The target was the transcriptional regulator MraZ from Betaproteobacteria.

Target sequence: MIGGVSILSLDSKGRLAIPAKHRETLLSAFGHKLVVTLESQDHLLLYPEPNWRPVEARLLALPTGNPTLKRYQRLVLGHAETLEMDSAGRVLLPARLRELTALDKDVALVGMGNRFELWNAEEWDSQTADALAIDQADLAQHLGDFTL

Starting minibinder: DLLKEILAELFYEYIYYYYEYTGKPLPIEEALDYPFSLEAFNKKYGTNFKTKEEAYDFVIKDVKSR

Modelled complex:
Amino acid sequence: MIGGVSILSLDSKGRLAIPAKHRETLLSAFGHKLVVTLESQDHLLLYPEPNWRPVEARLLALPTGNPTLKRYQRLVLGHAETLEMDSAGRVLLPARLRELTALDKDVALVGMGNRFELWNAEEWDSQTADALAIDQADLAQHLGDFTL
Amino acid sequence: DLLKEILAELFYEYIYYYYEYTGKPLPIEEALDYPFSLEAFNKKYGTNFKTKEEAYDFVIKDVKSR
């Protein structure tokens, strides 16, 4: 299970060094390949390659007659690229994906269980501030009987 | 461990959604390339398969029966 937040810096070529704790998990269970794509302009998705395969199949199974779903499918599948960690545990993020999500220097690598999200670090701070400001009654309405 | 159990679940999901998308079984060579642990699969599903091919056949049969 992938979790936690790491604030990292991309190098001048746009390489991200995967933190050692995650490298151990990846190499022991998932291998050296990752898949990067985007779901929105706010962040990239970064999957261990085995975790991506069933997600890709699910995306391909979406109803083809729904133009909104086809647009979503095109976004996520069309930008997907397989990356390989080098011997130093770094991956090269595609320049177009970095441009689309404003990834420049400081990034937040956010563990989300089966994948990472990659955020511009300033944007991640803003997202955290917004989340902390959520109206608790409104949140309770959406959660129903869910508790931590 | 938990990661190996997760990979066994993802192996099943891969086959399931591939069948949903294409109407055909995931090619066996793709299934054998998938990095799941047969031991973890057997623990998770209560099976005693001796080969990954047997686990693959089990999942294919289950997916087709839906």
């Amino acid at each position: 299970m992938i979790g936690g937040v790491s604030i990292l810096s991309l190098d001048s070529k746009g390489r991200l060094a995967i933190p050692a704790k995650h490298r151990e998990t990846l190499l022991s269970a998932f291998g050296h390949k990752l898949v990067v794509t985007l779901e929105s302009q706010d962040h990239l998705l970064l999957y261990p390659e085995p975790n991506w395969r069933p997600v890709e199949a699910r995306l391909l199974a979406l109803p083809t007659g729904n133009p909104t779903l086809k647009r979503y499918q095109r976004l996520v599948l069309g930008h997907a690229e397989t990356l390989e960690m080098d011997s130093a545990g770094r991956v090269l993020l595609p320049a177009r994906l970095r441009e689309l999500t404003a990834l420049d220097k400081d990034v937040a690598l956010v563990g989300m269980g089966n994948r990472f999200e990659l955020w511009n670090a300033e944007e991640w701070d803003s997202q955290t501030a917004d989340a902390l400001a959520i109206d608790q009654a409104d949140l309770a309405q959406h959660l129903g009987d869910f508790t931590l | 461990d938990l990661l190996k159990e997760i990979l066994a679940e993802l192996f099943y999901e891969y086959i399931y959604y591939y069948y949903e998308y294409t109407g055909k079984p995931l090619p066996i060579e793709e299934a054998l390339d998938y990095p799941f642990s047969l031991e973890a699969f057997n623990k998770k599903y209560g099976t005693n398969f001796k080969t990954k091919e047997e686990a693959y056949d089990f999942v294919i049969k289950d997916v087709k029966s839906r």

All structures here were modeled, and the effects on binding are estimates that have not been tested experimentally.

## Design 1: Y21V

In silico, the Y21V variant's affinity declined relative to the starting binder, the first parent. Y21, in the binder's first helix, had rested against target L60 and A61, whereas the variant could not be placed with confidence. Valine may have covered this hydrophobic patch less well than the ring.

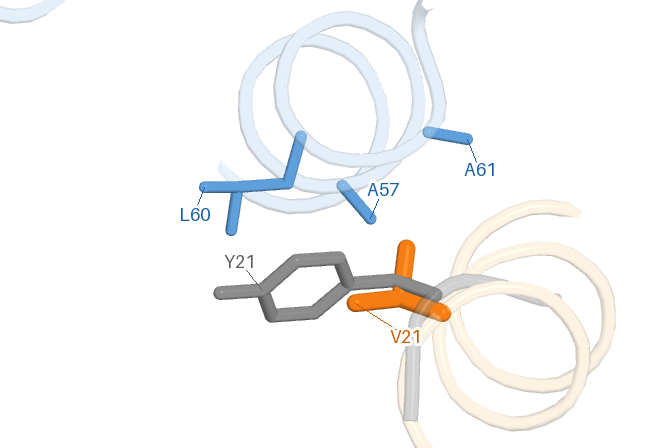
Y21V is shown with the old side chain in gray, the new one in orange, and target A57, L60 and A61 in blue. The close-ups each come from a single predicted structure, whose polar contacts are dashed; a bond that most other predictions lack is treated as absent in the text.

## Design 2: Y14A

Judged against the parent, Y14A conferred greatly diminished predicted binding. Y14 had packed against target R53 and P54, and no reliable pose emerged without it. A ring can lie flat on proline and arginine, a fit that a methyl group probably could not supply.

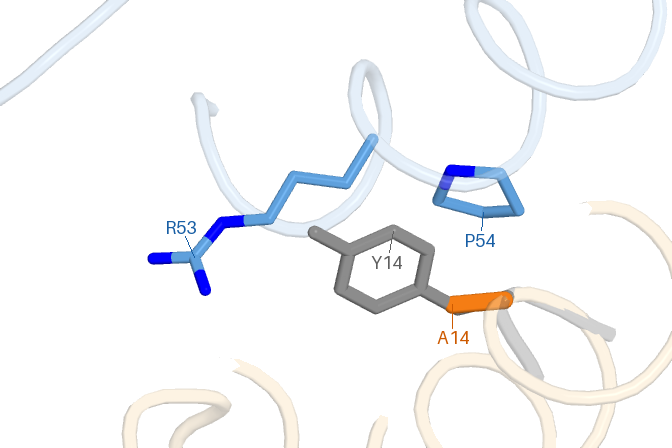
Y14A is overlaid on the parent's pose beside target R53 and P54.

## Design 3: L7W

The L7W variant, set against the parent, was predicted to be a far weaker binder. L7 had made hydrophobic contact with target A29 and F30. The variant's placement was uncertain, but tryptophan was plausibly too bulky for that space.

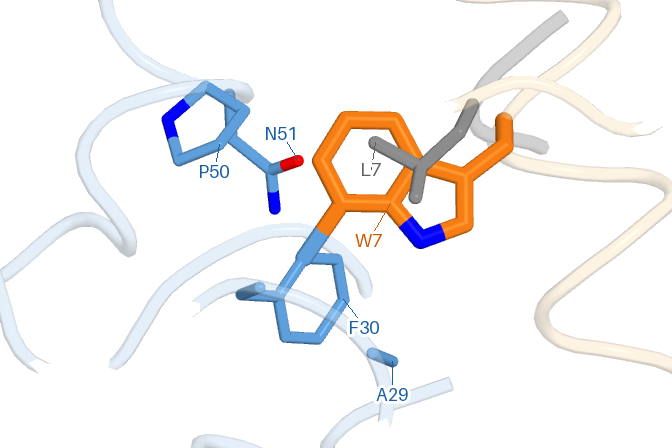
L7W appears with target A29, F30, P50 and N51.

## Design 4: Y14T+Y17Q

With Y14T+Y17Q, computed affinity fell far below the parent's. Y14 had covered target R53 and P54, and Y17 had covered A57 and R58. Their smaller, polar replacements gave no dependable complex. Lost aromatic packing was a likely cause, although this design did not separate the two substitutions.

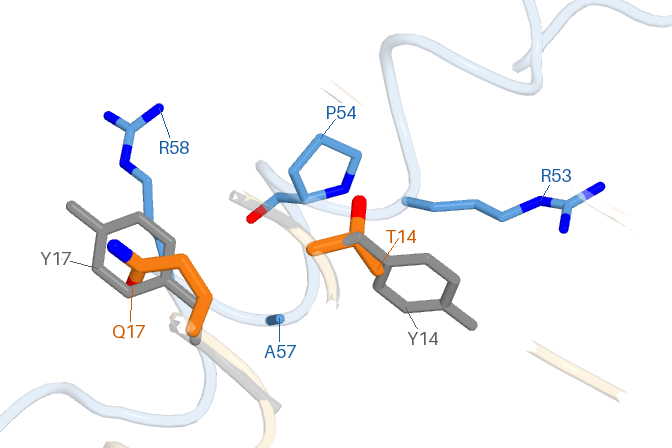
Y14T+Y17Q is overlaid on the parent's pose near target R53, P54, A57 and R58.

## Design 5: Y17R

Y17R was predicted to confer much poorer binding than the parent's. The tyrosine's packing on target A57 and R58 gave way to an unresolved binding mode. Arginine removed the ring and may also have been repelled by R58.

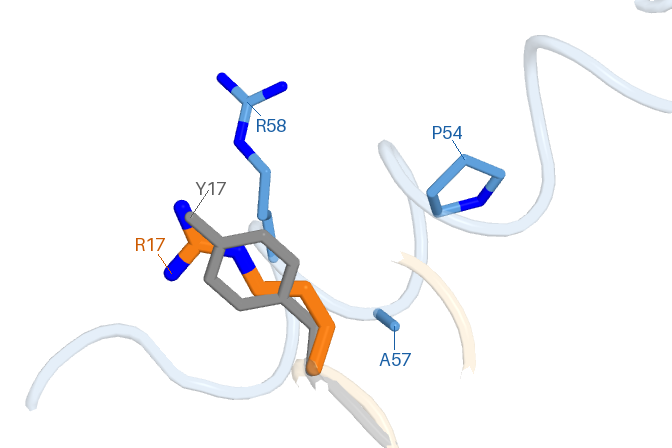
Y17R is laid onto the parent's pose with target P54, A57 and R58.

## Design 6: E13R

The E13R variant was modeled as a far weaker binder than the parent. E13 had only grazed target P54, yet the variant lacked a trustworthy pose. That contact did not explain the loss, though a positive charge near target R53 and R58 might have been unfavorable.

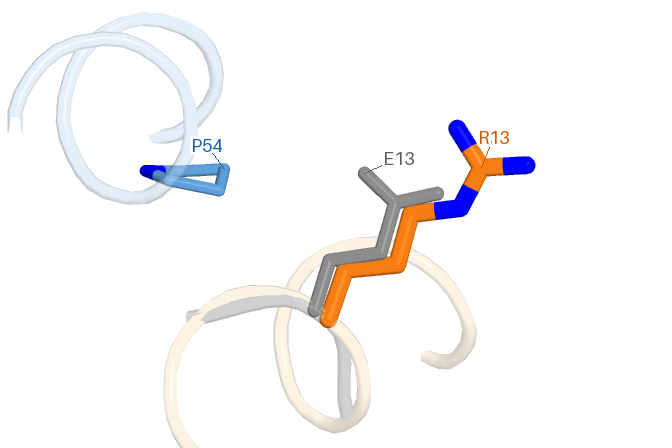
E13R is laid onto the parent's pose next to target P54.

## Design 7: E13D

In silico, the E13D variant's affinity was on par with the parent's. Aspartate, like glutamate, just brushed target P54, suggesting that length mattered little while the negative charge remained. The substitution was not retained.

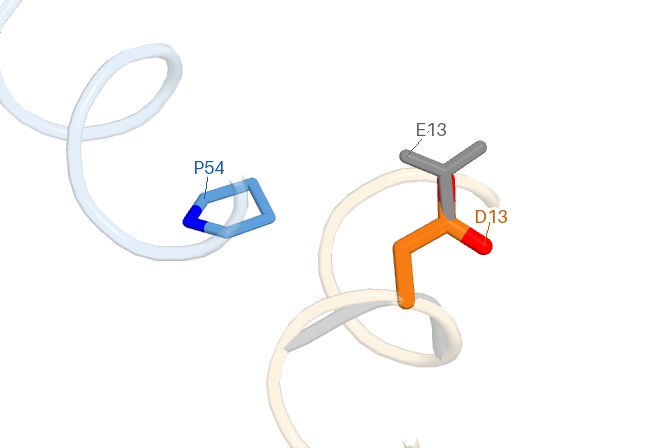
E13D is shown beside target P54.

## Design 8: E30M

Judged against the parent, E30M conferred essentially no change in predicted binding. At this position in the binder's second helix, both side chains scarcely reached target R53, so the charge apparently contributed little. The starting binder remained the parent.

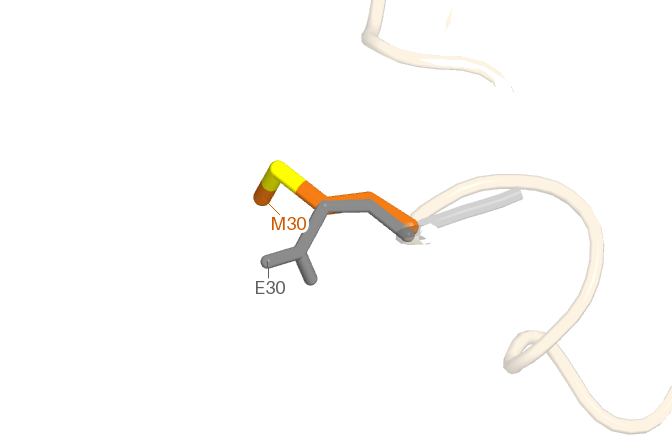
E30M is shown with no target residue near enough to draw.

## Design 9: Y17K

The Y17K variant, set against the parent, was expected to bind far more weakly. Without the ring on target A57 and R58, the binder again had no convincing placement. Lysine echoed arginine, pointing to lost packing, charge repulsion or both.

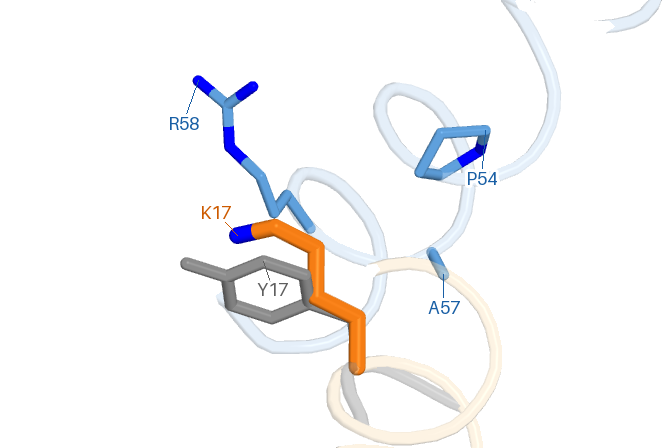
Y17K is overlaid on the parent's pose near target P54, A57 and R58.

## Design 10: I6Q

The I6Q variant's computed affinity improved over the parent's. I6 had made no consistent target contact, whereas Q6 lightly touched target N51 and the loop residues G113 and N114. Binder L3 also gained packing against target M1. An amide, able to donate and accept hydrogen bonds, probably suited this polar site better. This design became the parent.

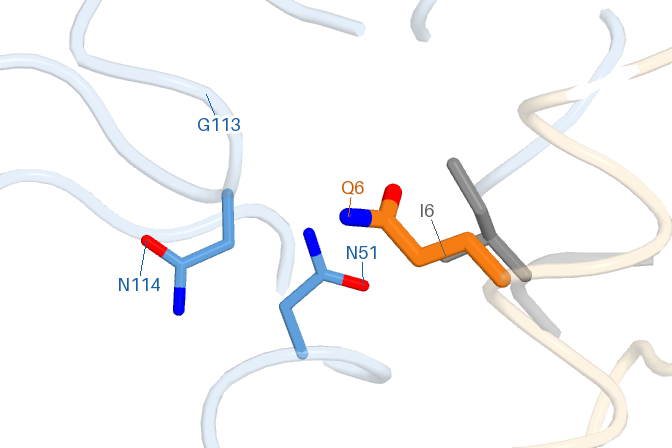
I6Q appears with target N51, G113 and N114.

## Design 11: L3A+Y17F

Compared with the new parent, L3A+Y17F conferred improved predicted binding. L3 had contacted target M1, T25 and F30; A3 kept only F30, while binder L2 took up the M1 contact. F17 packed against target A57 and R58 as tyrosine had, suggesting that the hydroxyl was dispensable. Neither substitution could be credited alone, and both were carried forward.

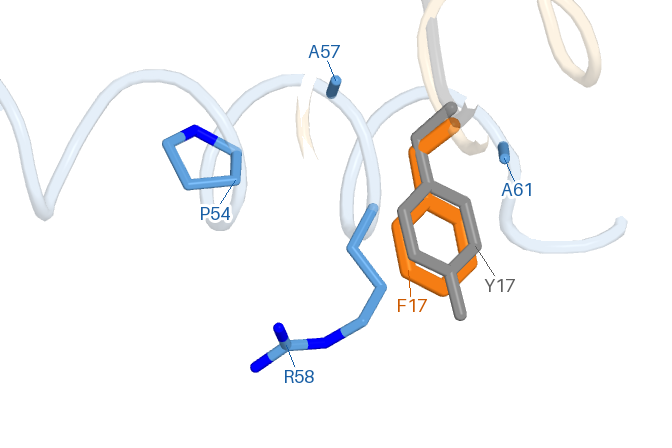
Y17F is shown among target P54, A57, R58 and A61.

## Design 12: F17L+Y34A

The F17L+Y34A variant was predicted to be a much weaker binder than its parent. F17 had lain against target A57 and R58. Y34, in a binder loop, had packed against target P50 and R53 and hydrogen-bonded to the P50 backbone, which alanine's side chain cannot do. The variant's pose was unreliable, and the loss of either ring could have been responsible.

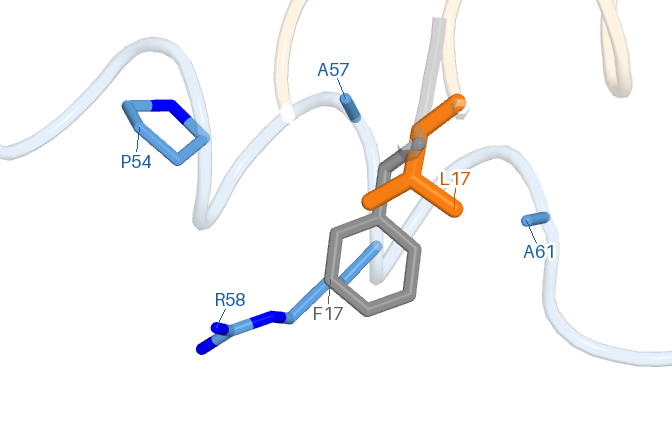
F17L is shown among target P54, A57, R58 and A61.

## Design 13: L10G

In silico, L10G raised affinity above the parent's. L10 had packed against target N51 and P54, while G10 only skimmed P54, so the contacts alone did not explain the gain. Glycine usually destabilizes a helix, but here it may have let neighboring residues settle closer to the target. This design became the parent.

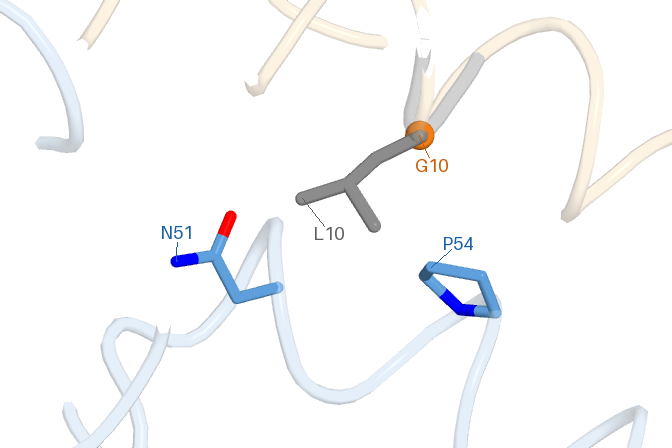
L10G appears beside target N51 and P54.

## Design 14: G10D

Judged against that parent, G10D sharply diminished modeled binding. D10 made fuller contact with target P54 than glycine had. However, binder A3 lost target F30, and binder Q6 lost both its packing on target N114 and a hydrogen bond it had by then formed with N51. Aspartate seemed to gain local contact by displacing the start of the helix.

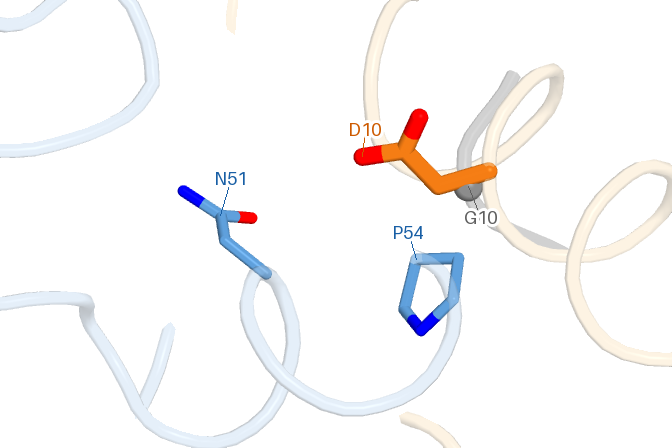
G10D appears beside target N51 and P54.

## Design 15: E13K+Y21N

The E13K+Y21N variant, set against the parent, was a weaker binder by prediction. K13 still grazed target P54, and N21 still met target L60 and A61, so the contacts offered no clear cause. The charge reversal, a small polar residue on a hydrophobic patch, or both may have been costly.

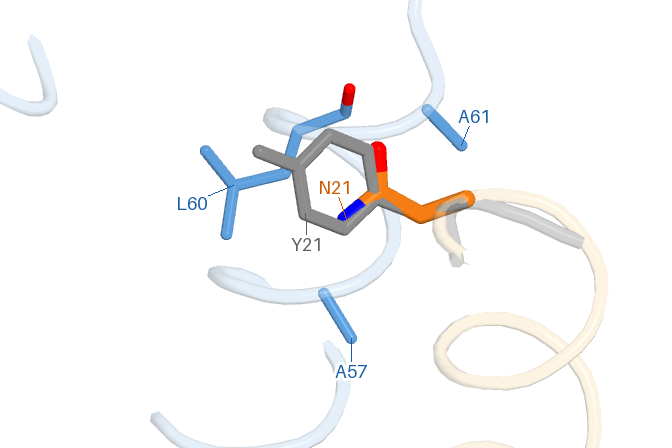
Y21N is shown with target A57, L60 and A61.

## Design 16: G10S

The G10S variant's computed affinity declined relative to the parent's. Serine lightly touched target N51 as well as P54, the one residue glycine had skimmed. With leucine, aspartate and serine all trailing glycine, the site appeared to favor having no side chain.

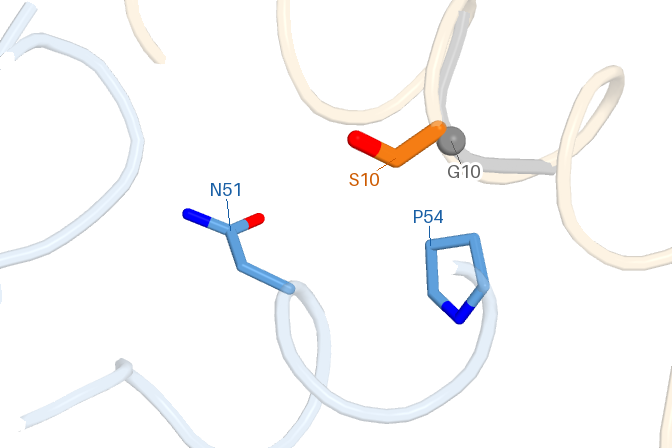
G10S is shown with target N51 and P54.

## The binder and its interface

The best design overall was design 13, which carried L3A+I6Q+L10G+Y17F and was predicted to bind far better than the starting binder.

Final sequence: DLAKEQLAEGFYEYIYFYYEYTGKPLPIEEALDYPFSLEAFNKKYGTNFKTKEEAYDFVIKDVKSR

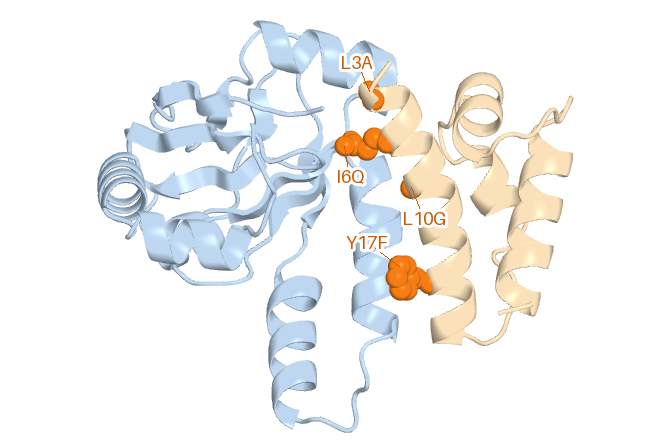
The final complex is shown with the target in pale blue, the binder in pale orange, and side chains that differ from the start as orange spheres.

The predictions favored a binder that laid aromatic rings along the target helix: Y14 on R53 and P54, F17 on A57 and R58, and Y21 on L60 and A61. Toward the binder's N-terminus, they favored modest nonpolar side chains, with L2 on target M1, A3 on F30, and L7 on A29 and F30. Glycine was preferred at binder position 10 and a polar amide at position 6, where glutamine ultimately hydrogen-bonded to target N51 and the G113 backbone and packed against N114.

Binder Y34 held target P50 and R53, D33 formed a salt bridge with target R53, and binder E20 and P35 rested on target A61 and P50, respectively. None of these was varied alone, so their individual importance remained open.

The predictions argued against removing the rings at binder positions 14, 17 and 21, placing a residue as bulky as tryptophan at 7, adding a side chain at 10, or putting positive charge at 13 or 17, near the target's arginines.